Interviewer: What chemical problem does this site on Pseudomonas dihydromonapterin reductase pose for a nanobody?

The target sequence is: MALYGDFSCETGIMAFIDLLKTQTSSLRAVVHNASEWLAETPGEEADNFTRMFSVHMLAPYLINLHCEQLLTASEVADIVHISDDVTRKGSSKHIAYCATKAGLESLTLSFAARFAPLVKVNGIAPALLMFQPKDDAAYRANALAKSALGIEPGAEVIYQSLRYLLDSTYVTGTTLTVNGGRHVK

The starting nanobody is: QVQLQESGGGLVQAGGSLRLSCAASGGTSSINQMAWFRQAPGKAREFAAGIIISIGFTDYEDSVKGRFTISRDNAKNTMYLQMNSLKPEDTAVYYCAATEIPSIFDFGNGGLFNYWGKGTQVTVSS

Designer: The binder must cover hydrophobic side chains on helices and strands while satisfying backbone polar groups and nearby arginines. Every structure and outcome here is computed rather than measured. Numbering runs sequentially along each chain, without an antibody scheme.

Interviewer: What happens with binder mutations F57L, I104F and D106I?

Designer: The calculation strongly disfavors them. In the parent sequence, the best design so far, CDR2's F57 rests against target Y159, L162, R163 and L166. In CDR3, I104 meets target F16, L20, L27 and V30, while D106 hydrogen-bonds to the backbone of target R28. The variant has no reliable placement, so disturbed packing and a lost bond are only possible causes.

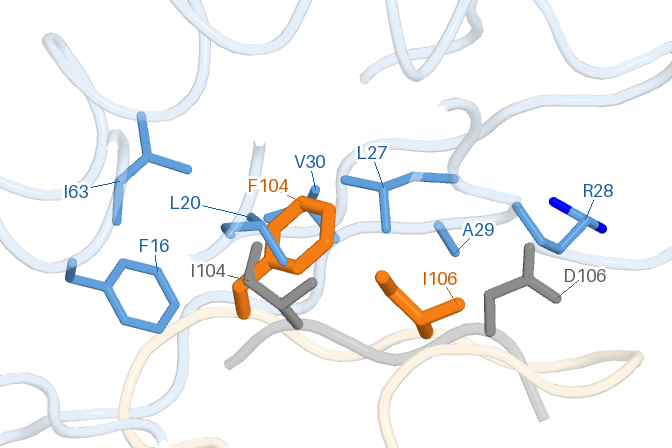
I104F and D106I are overlaid on the parent's pose near target F16, L20 and R28, with old side chains gray, new ones orange and target residues blue. Each close-up shows one of several predicted models, with close polar atoms joined by dashes; the text follows the consensus of the predictions, so the two can differ.

Interviewer: And S103H with F105K?

Designer: That pair is computed to be very unfavorable. Both CDR3 positions pair with a target strand through their backbones, S103 with V31 and F105 with A29. Lysine may suit those nonpolar residues less well than the ring that covers them, but its position is uncertain.

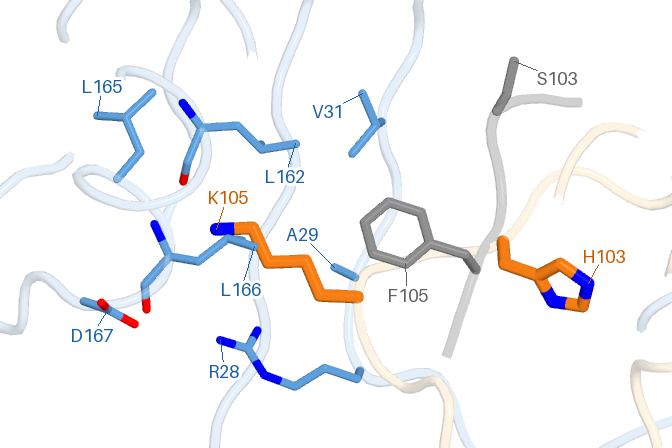
F105K and S103H are overlaid on the parent's pose beside target A29 and V31.

Interviewer: How about I55R, F57Y and G111S?

Designer: They are heavily disfavored. CDR2's I55 contacts target I158, and CDR3's G111 grazes target Q23. Adding charge at 55 and a hydroxyl at 57 could disrupt hydrophobic packing, though no dependable arrangement emerges to show it.

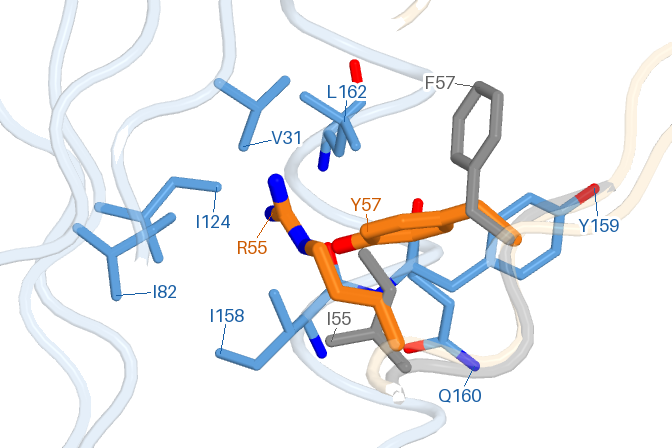
F57Y and I55R are superimposed on the parent's pose near target I158, Y159 and L162.

Interviewer: What do F57W and N109H do?

Designer: The computed effect is very unfavorable. CDR3's N109 hydrogen-bonds to target T24 and the S26 backbone. Histidine may miss that geometry, or tryptophan may crowd the helix beneath F57. The variant's own contacts are unresolved.

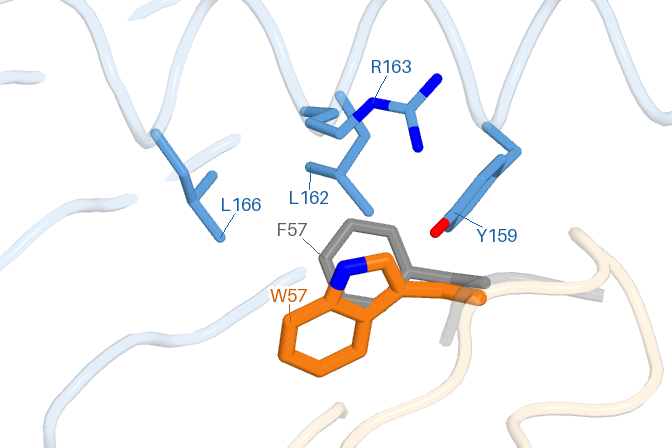
F57W is shown with target Y159, L162, R163 and L166.

Interviewer: And P102G with N114Q?

Designer: The calculation disfavors them by a wide margin. In CDR3, P102 lies against target F7 and N114 against target A2. Glycine removes proline's ring and could loosen the loop, but the complex is too uncertain to blame either mutation.

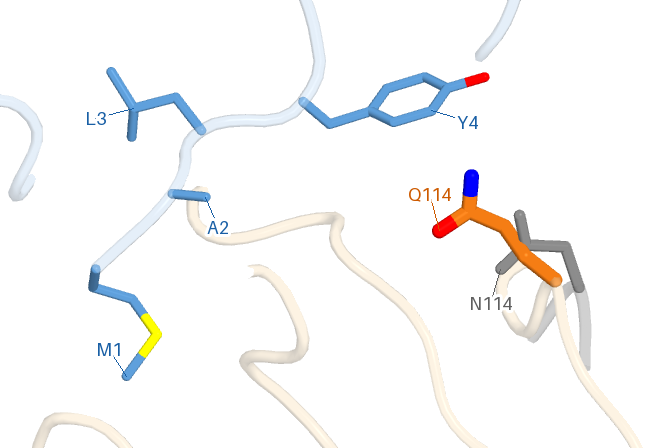
N114Q appears near target A2, L3 and Y4.

Interviewer: What about I55F with I104V?

Designer: This variant is favored by the calculation and becomes the parent sequence. F55 keeps target I158 and also reaches V31 and N33. The smaller V104 retains target L20, L27 and V30 but leaves F16. Binder F105 gains a backbone bond to target R28 as D106 loses its bond there, and binder N114 leaves target A2. The ring's broader reach plausibly helps, although the mutations arrive together.

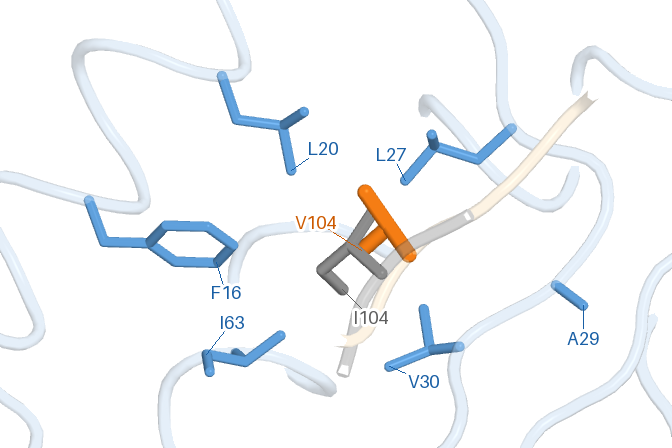
I104V is shown among target F16, L20, L27 and V30.

Interviewer: How do I101T and F105E fare?

Designer: They are computed to be highly unfavorable. Binder I101 sits against target Y4, F16 and L20, and F105 against target A29, V31 and L166. No convincing pose results, perhaps because burying a hydroxyl and a carboxylate there would cost them their water.

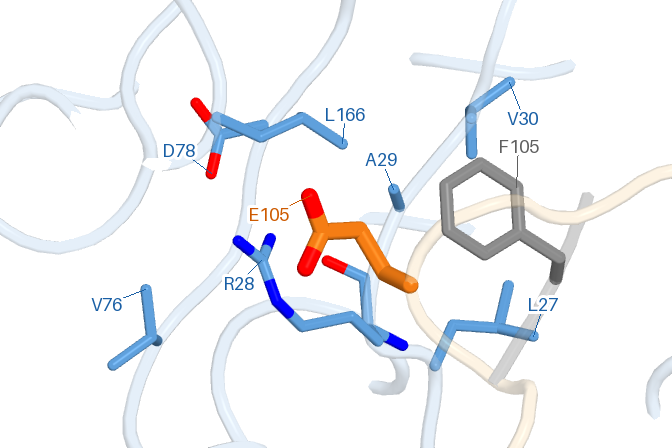
F105E is overlaid on the parent's pose near target R28, A29 and L166.

Interviewer: And F105L, D106G and N109T?

Designer: That combination is strongly disfavored. It removes F105's ring, strips the D106 side chain that touches target L27 and R28, and shortens the residue bonded to target T24. Any of these could matter, since the variant cannot be placed reliably.

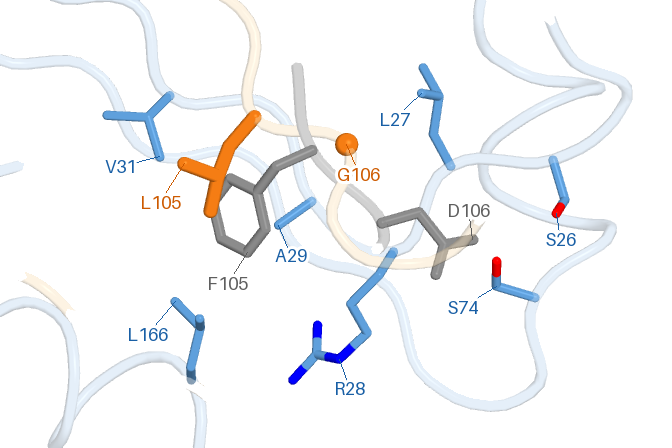
F105L and D106G appear with target L27, R28, A29 and V31.

Interviewer: What comes of S54A, S103L and N114Q?

Designer: They are computed to be favorable, and all enter the parent sequence. S54 has no steady contact, whereas A54 brushes target N33 and A155. L103 nestles against target F16, V30 and H32. Where N114 skims target Q23, Q114 hydrogen-bonds to the backbone of target L3.

The backbone bond with target V31 passes from binder position 103 to V104, which now leans on V31 and leaves target L20. Binder F55 releases V31, and P102 trades target F16 for G5. This suggests that the loop shifts register, letting leucine fill the hydrophobic patch, though no mutation's contribution is isolated.

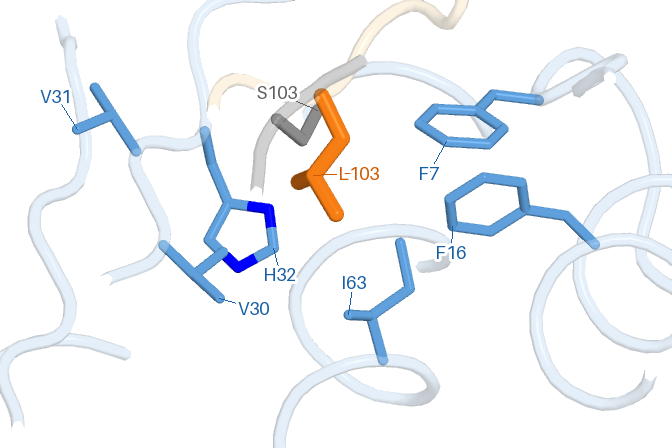
S103L is shown with target F16, V30, V31 and H32.

Interviewer: What about F55N with D59W?

Designer: The calculation strongly disfavors the pair. Binder F55 now covers target N33, I82 and I158, and D59 forms a salt bridge with target R163. Losing both nonpolar surface and charge pairing could explain this, but there is no trustworthy pose to inspect.

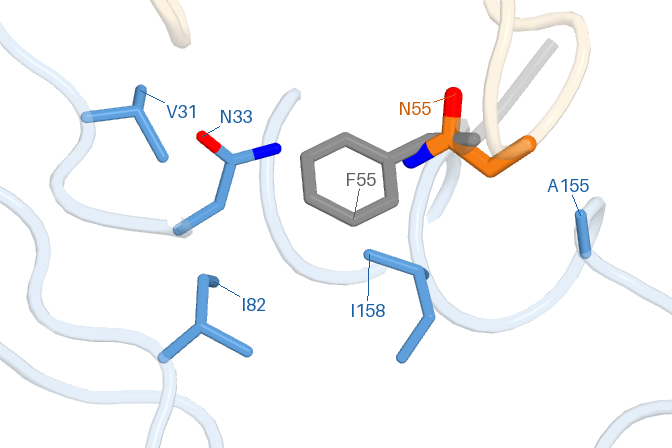
F55N is superimposed on the parent's pose near target N33, I82 and I158.

Interviewer: And F55V, T58I and V104S?

Designer: They are computed to be very unfavorable. V55 keeps the ring's partners. I58 preserves threonine's backbone bond to target R163 and adds contact with Y159. S104 keeps valine's interactions with target V31 and gains a hydrogen bond to N33. These contacts do not explain the result, though smaller side chains at 55 and 104 may bury less nonpolar surface.

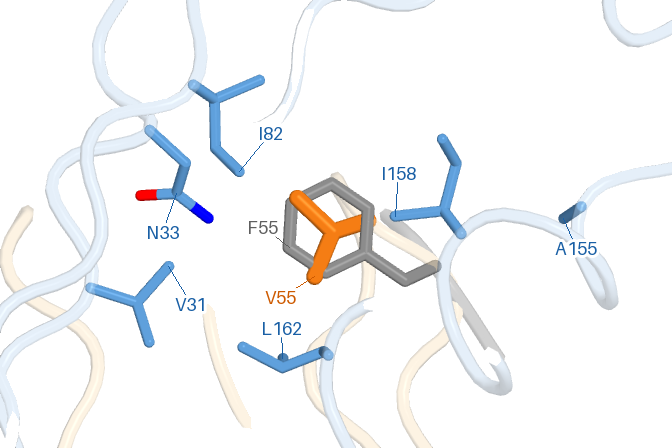
F55V appears among target N33, I82 and I158.

Interviewer: How does D59Y with V104H compare?

Designer: It is heavily disfavored. Tyrosine cannot reproduce the salt bridge to target R163, and histidine may fit poorly where valine meets target V31. Both are inferences, as the binding geometry is unresolved.

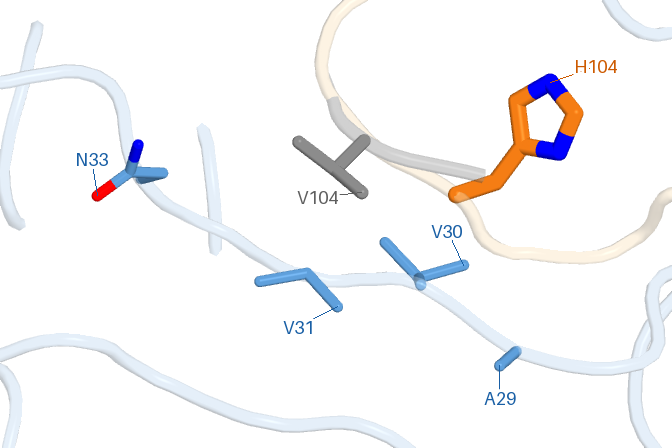
V104H is shown beside target A29, V30, V31 and N33.

Interviewer: What happens with F57I, F105M and D106W?

Designer: The computed result is highly unfavorable. Binder F105 now only grazes the target, but D106 bonds to the backbone of target R28 and A29, and F57 still covers its helix. Bulky tryptophan or the loss of F57's ring could be responsible; no credible placement distinguishes them.

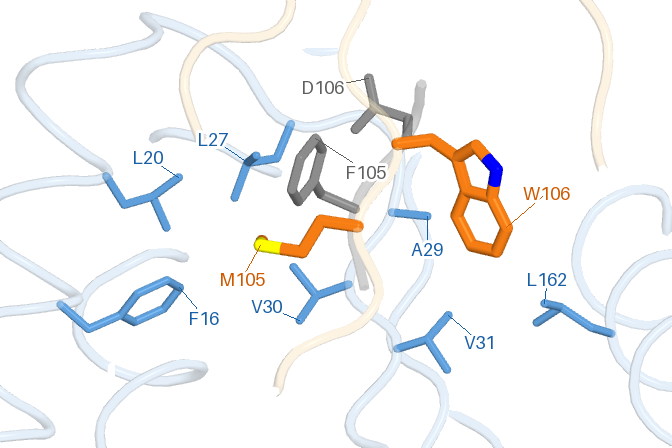
D106W and F105M appear near target L27, A29 and V31.

Interviewer: And F55I with L103I?

Designer: The calculation disfavors them sharply. I55 retains only target I158, losing N33 and I82. I103 keeps target F16 and H32, loses V30, and gains F7 and I63. Binder D106 also loses its bonds to target A29. Branching nearer the backbone may disturb the strand pairing, but the missing ring could matter as much.

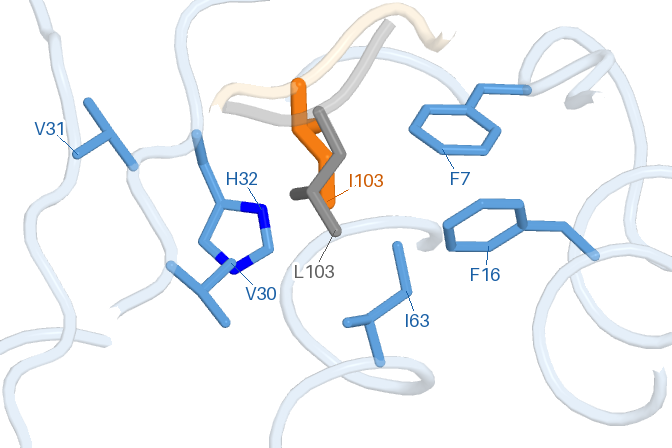
L103I is shown among target F7, F16, V30, H32 and I63.

Interviewer: What about D59Y with N109T?

Designer: This variant is computed to be very unfavorable. It removes the charge facing target R163 and the amide linking target T24 and S26. Those polar anchors probably matter, although the new contacts cannot be established.

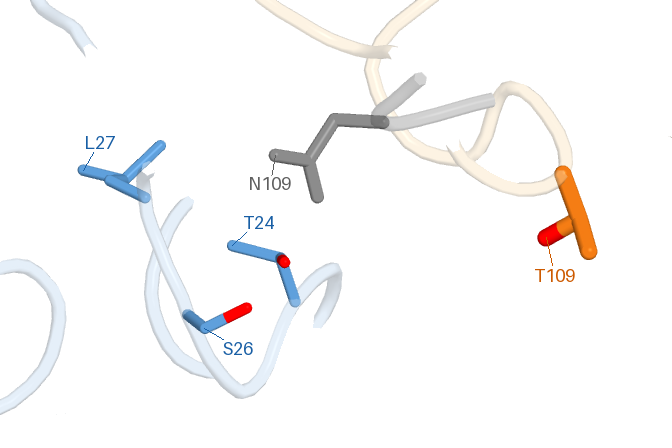
N109T is overlaid on the parent's pose near target T24, S26 and L27.

Interviewer: Which design comes out best overall?

Designer: The one carrying S54A, I55F, S103L, I104V and N114Q. It is strongly favored over the start, with moderate confidence in its predicted interface.

Its sequence is: QVQLQESGGGLVQAGGSLRLSCAASGGTSSINQMAWFRQAPGKAREFAAGIIIAFGFTDYEDSVKGRFTISRDNAKNTMYLQMNSLKPEDTAVYYCAATEIPLVFDFGNGGLFQYWGKGTQVTVSS

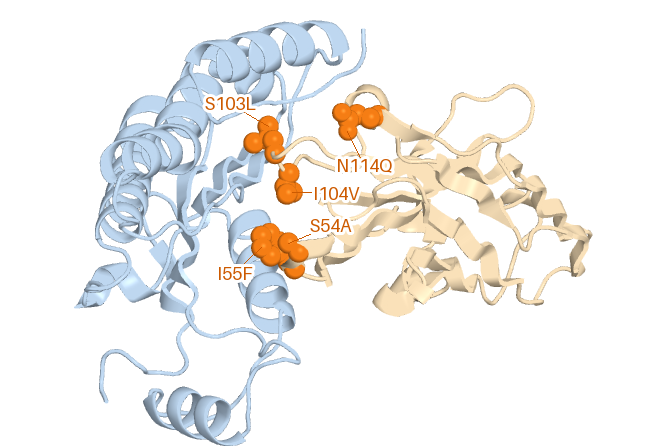
The final complex shows the target in pale blue and the binder in pale orange, with mutated side chains as orange spheres.

Interviewer: So what does this target want from a binder?

Designer: In CDR2, the predictions favor phenylalanine at 55 against target I82 and I158, phenylalanine at 57 against target Y159 and L162, and aspartate at 59 opposite target R163.

In CDR3, they favor nonpolar I101, P102 and L103 around target F7 and F16, followed by V104 and D106 pairing with the target backbone at V31 and A29. Amides at binder 109 and 114 supply flanking hydrogen bonds.

They disfavor variants that put polar or charged groups at the hydrophobic positions, shrink the CDR2 rings, or replace binder D59, D106 or N109. Because every variant combines mutations, these preferences for individual positions remain inferences.